The starting design was an antibody Fv set against a serine/threonine-protein kinase pim-2-like from Scleractinia, possibly just one domain of that protein. Residues are numbered sequentially along each chain, without an antibody numbering scheme.

Target sequence: MTPFPGAKIYSAPEALTGNQTVKVDVYSFGVLLCEICIGKLPDPERRTQQVFMVTNRVIRALIRGCLHPDPTARPSMADIIRELEKGV

Starting design: VH: EVQLVESGGGLVQPGGSLRLSCAASGYTYDYFINNWVRQAPGKGLEWVGRINSGTSVTQYSGKFKGRFTISADTSKNTAYLQMNSLRAEDTAVYYCARETMTEDYDLMVWGQGTLVTVSS VL: DIQMTQSPSSLSASVGDRVTITCRSSQSISYLFGYYILEWYQQKPGKAPKLLIYKASSLQSGVPSRFSGSGSGTDFTLTISSLQPEDFATYYCFQYYGDTDTFGQGTKVEIK

Predicted complex (target, then binder):
Amino acid sequence: MTPFPGAKIYSAPEALTGNQTVKVDVYSFGVLLCEICIGKLPDPERRTQQVFMVTNRVIRALIRGCLHPDPTARPSMADIIRELEKGV
Amino acid sequence: EVQLVESGGGLVQPGGSLRLSCAASGYTYDYFINNWVRQAPGKGLEWVGRINSGTSVTQYSGKFKGRFTISADTSKNTAYLQMNSLRAEDTAVYYCARETMTEDYDLMVWGQGTLVTVSS
Amino acid sequence: DIQMTQSPSSLSASVGDRVTITCRSSQSISYLFGYYILEWYQQKPGKAPKLLIYKASSLQSGVPSRFSGSGSGTDFTLTISSLQPEDFATYYCFQYYGDTDTFGQGTKVEIK
């Protein structure tokens, strides 16, 4: 169970202090989905602006849910998949 | 505070063209998402389309069948609606509306509208 | 495109009346982690639309508390608990799906 030494630009805030839960992966997914939607490298200092650049308001709202500061307010991966399947 | 001003409306003959502009002030972002909405006299609101100036992605109501084109000049903080092959039924007030960025739920700011009249 | 059908198309009511306007979508509105992406707008003649309700039930800042929104799935309502003279206007529901947005056809409220 080695800590992941990955790029901080994808990491949930609580992961930077060593607090690892499954909801950390949800946050990282939200950052990645935003990058895919807008075609720009994630910038932790500009997250709100980058999320706003997502044109599809349903996908934007999903990303905001994934990026919620409170890990307990974030969706599960199952919820995320279900919403993405609706938008197709 | 974001303020939107539409311009370019006026009287035009059937078959003619007009370009509407939507200029913003108080906008602090590098790009914007601009919607066009129209309202014929005595009728309801009708969404025309939108542009994301950062991605250049456009979306249109299927009703307009390519007669209208939305574009943006991000450096001028201005969006455009190019209307071609105009018909009497295109007579309406044309509003622009932009999503304003928040951390939660993006709200729309509306301009005052500009009147387009298509008449012989 | 999703069709949004408002009912009634128009109504006439007295000051103090409770008014209910309904909006039915042709498909379920997306439920996103505790809210529906559906809005209610008020429009007075010669003016741009004014947002009243967002997320189906959240009251916009500066809007009187006599306005409320409710509903789920395909059926949503705007309620004015005690109609005031300044509430003479046309009301629109509005939703947005991925590529396109749709207004209801509107409900005109006339004060007797």
């Amino acid at each position: 169970m080695t800590p992941f030494p990955g790029a901080k630009i994808y990491s949930a805030p609580e992961a930077l202090t060593g607090n690892q839960t499954v909801k950390v992966d949800v946050y990282s997914f939200g950052v990645l989905l935003c990058e895919i939607c807008i075609g720009k490298l994630p910038d932790p200092e500009r997250r709100t602006q980058q999320v706003f650049m997502v044109t599809n308001r349903v996908i934007r709202a999903l990303i905001r849910g994934c990026l919620h500061p409170d890990p307990t307010a974030r969706p599960s991966m199952a919820d995320i998949i279900r919403e993405l399947e609706k938008g197709v | 505070e974001v303020q939107l001003v539409e311009s370019g409306g006026g009287l035009v003959q059937p078959g003619g063209s007009l370009r509407l502009s939507c200029a913003a002030s108080g906008y602090t972002y590098d790009y914007f998402i601009n919607n066009w909405v129209r309202q014929a006299p005595g009728k309801g609101l009708e969404w025309v389309g939108r542009i994301n100036s950062g991605t250049s992605v456009t979306q249109y109501s299927g009703k307009f069948k390519g007669r209208f084109t939305i574009s943006a000049d991000t450096s001028k903080n201005t969006a455009y609606l190019q209307m071609n092959s105009l018909r009497a039924e295109d007579t309406a007030v044309y509003y622009c509306a932009r999503e304003t960025m928040t951390e939660d739920y993006d709200l729309m700011v509306w301009g005052q509208g500009t009147l387009v009249t298509v008449s012989s | 495109d999703i069709q949004m059908t408002q009912s009634p198309s128009s109504l006439s009511a007295s000051v103090g009346d409770r008014v209910t306007i309904t909006c039915r979508s042709s498909q379920s509105i997306s439920y996103l982690f505790g809210y529906y992406i559906l809005e209610w707008y008020q429009q007075k003649p010669g003016k741009a639309p004014k947002l009243l309700i967002y997320k189906a039930s959240s009251l916009q800042s500066g809007v009187p508390s006599r306005f409320s929104g409710s509903g789920s799935g395909t059926d949503f309502t705007l309620t004015i608990s005690s109609l005031q003279p300044e509430d003479f206007a046309t009301y629109y529901c509005f939703q947005y799906y991925g590529d396109t947005d749709t207004f209801g056809q509107g409900t005109k409220v006339e004060i007797k």

Heavy-chain CDR-H3 lay against target T48 and F52 and formed salt bridges with target R57, R60 and R64. CDR-H1 and CDR-H2 met the target loop around M53 and T55, while the light chain covered target R57, V58, L62, P75 and E83. All structures here were computed, and every effect on binding is a prediction drawn from them, with nothing measured.

## Round 1: heavy-chain V57F

V57 in CDR-H2 only grazed target T55. Replacing it with phenylalanine was predicted to be harmless but no improvement, and it was not kept. The ring rested against target T55. Light-chain Y31 gained contacts with target V58, A61 and L62, while light-chain L32 lost V58 and F33 lost L62, a trade that may have evened out.

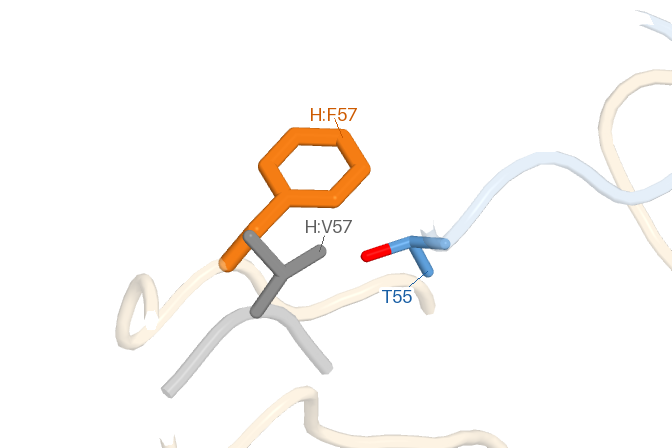
Heavy-chain V57F beside target T55, with the old side chain in gray, the new one in orange and the target in blue. The close-ups each come from a single predicted structure, whose polar contacts are dashed; only those that persist from model to model count as bonds in the text.

## Round 2: heavy-chain E99Q

E99 in CDR-H3 lay against target F52 and R57 and made salt bridges with R57 and R60. The predicted effect of glutamine was negative, so the starting design stayed. The mutant could not be placed on the target with confidence. Since glutamine is close to glutamate in shape but neutral, the lost charge was the likely cause.

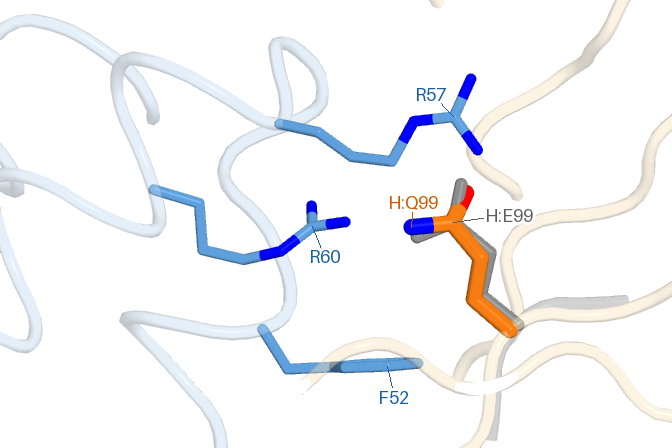
Heavy-chain E99Q with target F52, R57 and R60.

## Round 3: heavy-chain D104W

This round put tryptophan in place of CDR-H3 D104, which had slight contact with target R64. The mutation was predicted to be harmful and was dropped. Tryptophan reached target H68, but light-chain L32 came away from target V58. Removing an acid near an arginine, or adding so much bulk, may have cost more than the new contact returned.

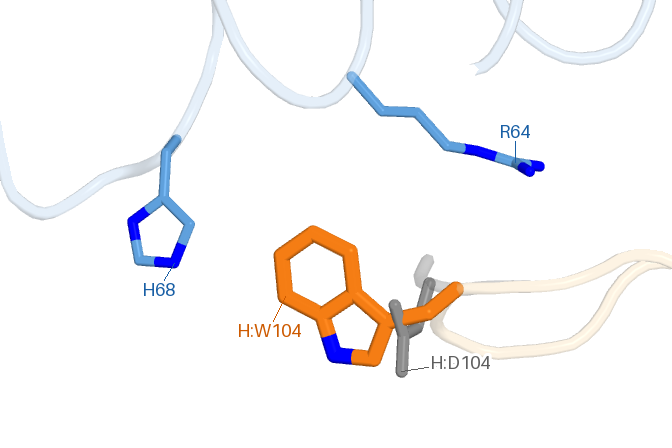
Heavy-chain D104W with target R64 and H68.

## Round 4: heavy-chain Y31D

Y31 in CDR-H1 leaned on target M53. Changing it to aspartate was predicted to be helpful, and the mutant became the best design so far. D31 still touched target M53, and heavy-chain I33 now did too. The smaller side chain perhaps let the loop settle closer. Its charge may also have suited nearby target K40, although no salt bridge appeared.

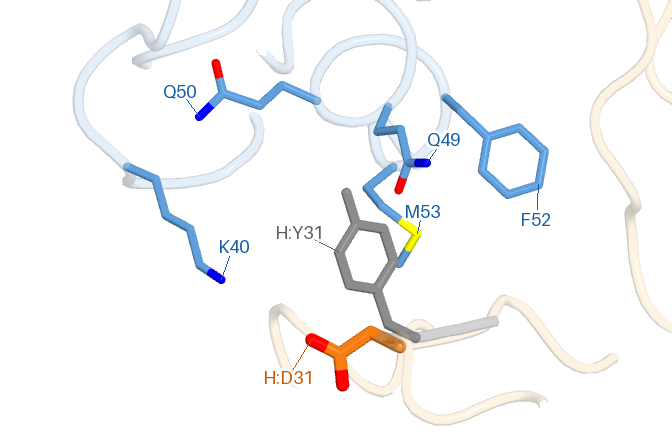
Heavy-chain Y31D with target K40, Q49, Q50, F52 and M53.

## Round 5: heavy-chain T100P

T100 in CDR-H3 brushed target F52. With proline there, the predicted effect was strongly negative, and the mutation was rejected. The model gave no reliable binding arrangement. Proline restricts the backbone and lacks an amide hydrogen, so it plausibly distorted the stretch that positioned heavy-chain E99 and M101.

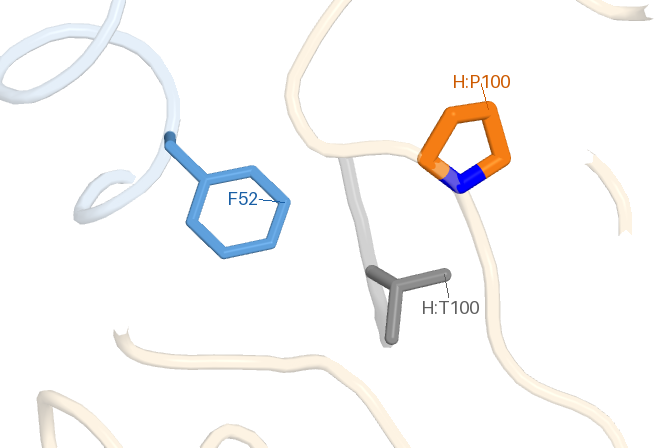
Heavy-chain T100P beside target F52.

## Round 6: light-chain D101Y

D101 in CDR-L3 had no lasting contact with the target. Tyrosine was predicted to be harmless, with no gain over the best design so far, and was not adopted. It only skimmed target T55 and R57, probably too lightly to matter. Light-chain Y31 picked up target V58 and A61 as light-chain F33 lost target L62.

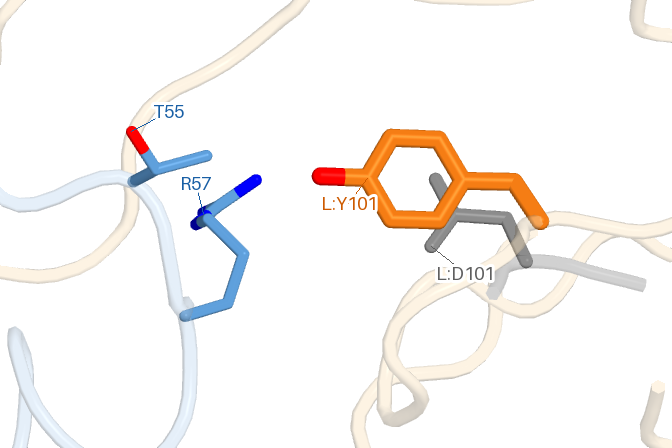
Light-chain D101Y with target T55 and R57.

## Round 7: light-chain I29L

I29 in CDR-L1 made no consistent contact with the target. The predicted effect of leucine was neutral, and isoleucine stayed. Leucine did not engage the target either, as might be expected for a conservative swap outside the contact surface.

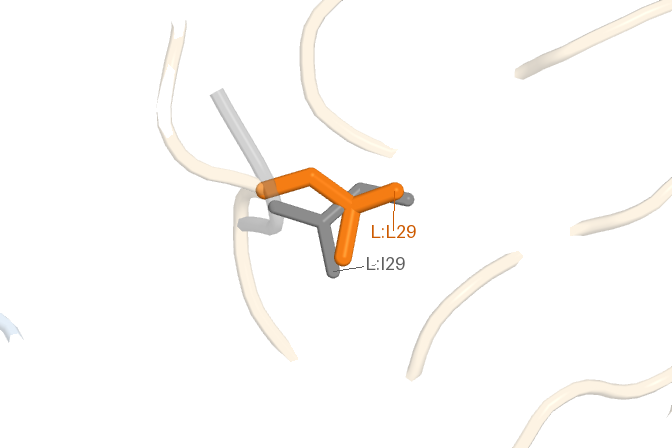
Light-chain I29L, with no target residue near enough to be drawn.

## Round 8: heavy-chain E99S

Serine replaced E99, the CDR-H3 residue that touched target F52 and paired with target R57 and R60. This was predicted to be very harmful and was discarded. Serine still met F52 but made neither salt bridge. Heavy-chain D106 lost contact with target F52 and pressed against R60, and light-chain Y97 lost target V58. Taken with E99Q, this suggested that the position needed negative charge, with serine's shorter reach perhaps adding to the damage.

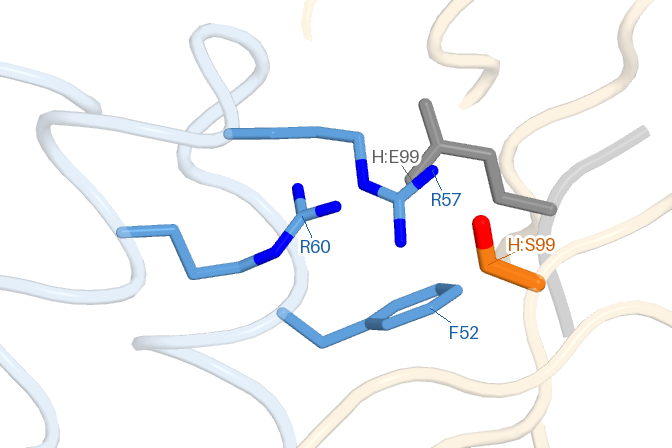
Heavy-chain E99S with target F52, R57 and R60.

## Round 9: light-chain Y31V

Y31 in CDR-L1 made only glancing contact with target E83. Valine was predicted to be harmless without being helpful, and was not carried forward. It sat against target V58 and A61, and light-chain L32 gained target P75. The contacts did not explain why this extra hydrophobic packing brought no benefit.

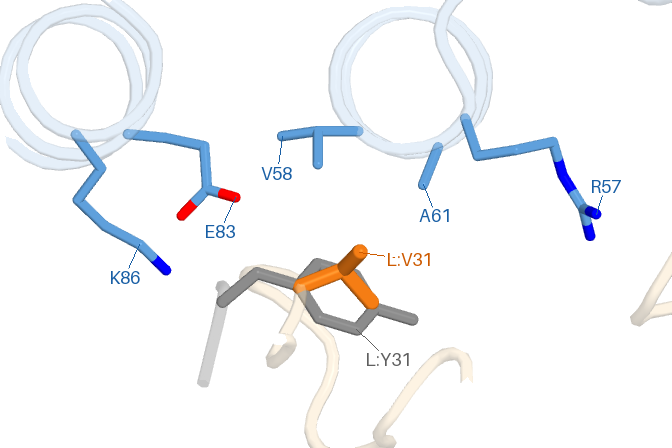
Light-chain Y31V with target R57, V58, A61, E83 and K86.

## Round 10: light-chain G98M

G98 in CDR-L3 lay just within reach of target N56. Methionine had a negligible predicted effect, leaving the best design so far unchanged. It grazed target G87, apparently finding no pocket to fill. Light-chain Y96 took up contact with target V58 as Y97 lost it, and light-chain F33 lost target G65.

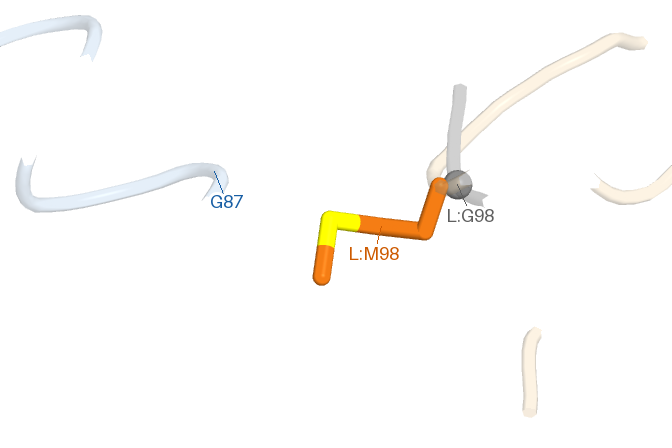
Light-chain G98M beside target G87.

## Round 11: light-chain Y97L

Y97 in CDR-L3 rested on target V58. The swap to leucine was predicted to be harmless, but offered no advantage and was set aside. Leucine hardly reached target V58, and light-chain F33 lost target G65. Light-chain Y31 may have compensated by contacting V58 and hydrogen bonding to its backbone.

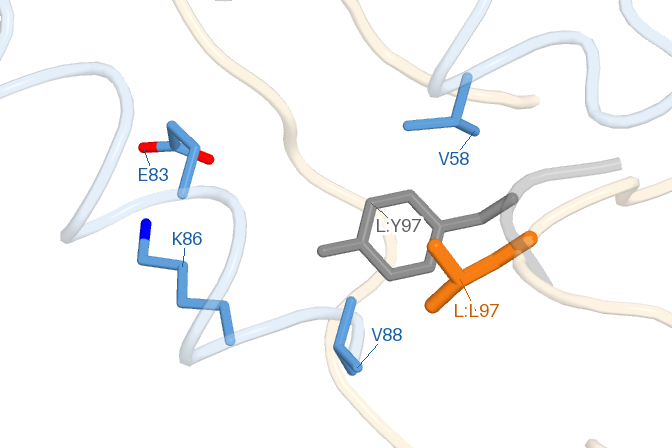
Light-chain Y97L with target V58, E83, K86 and V88.

## Round 12: heavy-chain M101T

M101 in CDR-H3 stretched across target T48, Q49 and F52. For threonine the predicted effect was negative, so methionine was retained. Threonine kept F52 and hydrogen bonded to target R64, but no longer reached T48 or Q49. Heavy-chain D106 also gained packing against target R60, and light-chain Y31 engaged target V58. Methionine's long, flexible side chain seemed to be worth more than these additions.

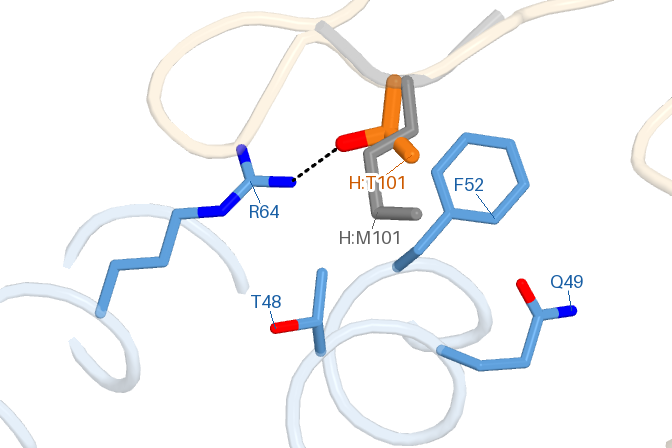
Heavy-chain M101T with target T48, Q49, F52 and R64.

## Round 13: heavy-chain G54Y

G54 in CDR-H2 had marginal contact with target M53. Introducing tyrosine was predicted to be helpful, and it joined heavy-chain Y31D in the best design so far. The ring lay against target I38, K40, Q50 and M53, and the residue hydrogen bonded to Q50 and, through its backbone, to K40. Tyrosine probably suited this partly polar patch because it could both bury surface and form hydrogen bonds. That apparently outweighed light-chain Y97 losing target V58.

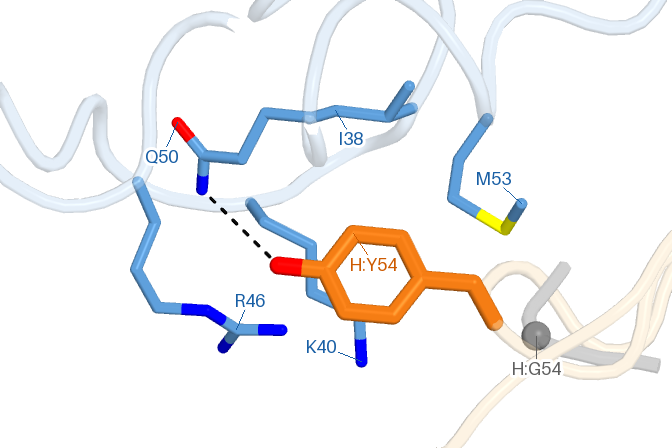
Heavy-chain G54Y with target I38, K40, R46, Q50 and M53.

## Round 14: light-chain I37A

I37 in CDR-L1 pressed against target R57 and V58. The predicted effect of alanine was positive, and the mutation was added to the best design so far. Alanine itself scarcely met V58, but light-chain Y31 gained target V58 and light-chain L32 gained target L62. Heavy-chain E99 exchanged its salt bridge with target R57 for packing contact, heavy-chain R50 lost target T55, and light-chain S30 lost target V58. Trimming the side chain may have let CDR-L1 seat better, though this mix of gains and losses left the reason uncertain.

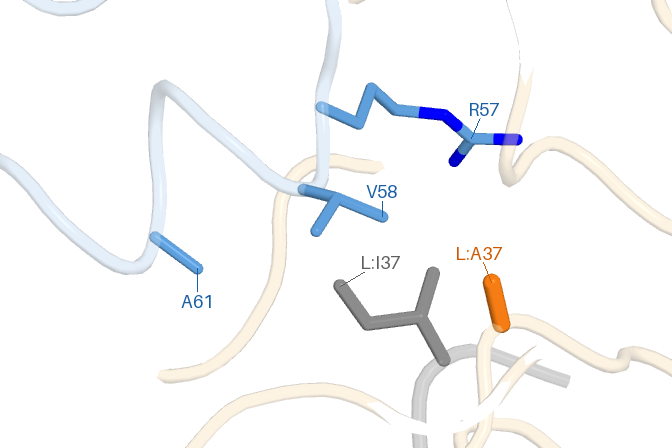
Light-chain I37A with target R57, V58 and A61.

## Round 15: light-chain Y97G

In the best design so far, Y97 in CDR-L3 touched target V58 and hydrogen bonded through its backbone to target N56. Glycine was predicted to be harmless but no better, and tyrosine stayed. The backbone bond survived, the V58 contact went, and heavy-chain R50 returned to target T55. As with Y97L, the aromatic ring appeared dispensable.

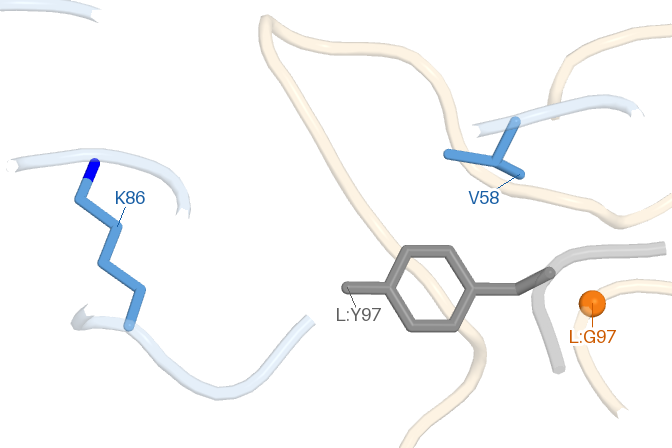
Light-chain Y97G with target V58 and K86.

## The resulting design

The best design overall combined heavy-chain Y31D+G54Y with light-chain I37A. It was predicted to bind far better than the starting design, and its interface was modelled with confidence.

Final design: VH: EVQLVESGGGLVQPGGSLRLSCAASGYTYDDFINNWVRQAPGKGLEWVGRINSYTSVTQYSGKFKGRFTISADTSKNTAYLQMNSLRAEDTAVYYCARETMTEDYDLMVWGQGTLVTVSS VL: DIQMTQSPSSLSASVGDRVTITCRSSQSISYLFGYYALEWYQQKPGKAPKLLIYKASSLQSGVPSRFSGSGSGTDFTLTISSLQPEDFATYYCFQYYGDTDTFGQGTKVEIK

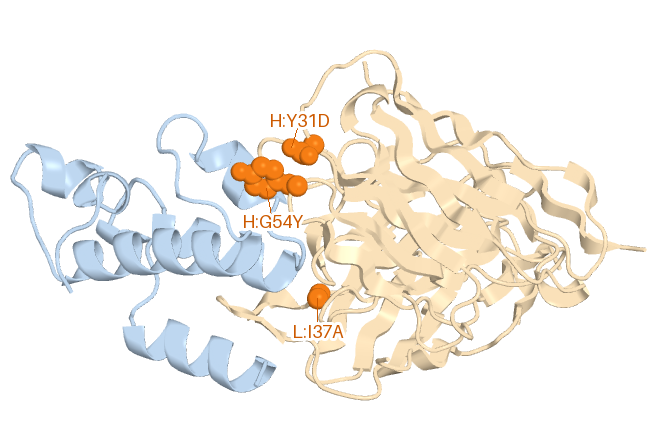
The whole final complex, with the target in pale blue, the binder in pale orange and the side chains that differ from the start as orange spheres.

## What the predictions favored

The predictions favored acidic side chains facing the target's arginines. In the final model, heavy-chain E99 paired with target R60, heavy-chain D106 with R60 and R64, heavy-chain D30 with R46, and light-chain E39 with R57. Of these, only E99 was tested by mutation.

Around target F52 and M53, they favored a long hydrophobic side chain at heavy-chain 101, aspartate over tyrosine at heavy-chain 31, and tyrosine at heavy-chain 54 to cover target I38, K40, Q50 and M53. Heavy-chain N52 hydrogen bonded to target M53 and T55 in both the starting and final designs.

On the light chain, a small residue was preferred at position 37, with Y31, L32 and Y96 covering the target surface around V58, A61 and L62. The substitutions tried at light-chain 29, 31, 97, 98 and 101 and at heavy-chain 57 made little predicted difference.

The changes to avoid all lay in heavy-chain CDR-H3: removing the charge at 99, placing proline at 100, shortening M101 to threonine, and replacing D104 with tryptophan.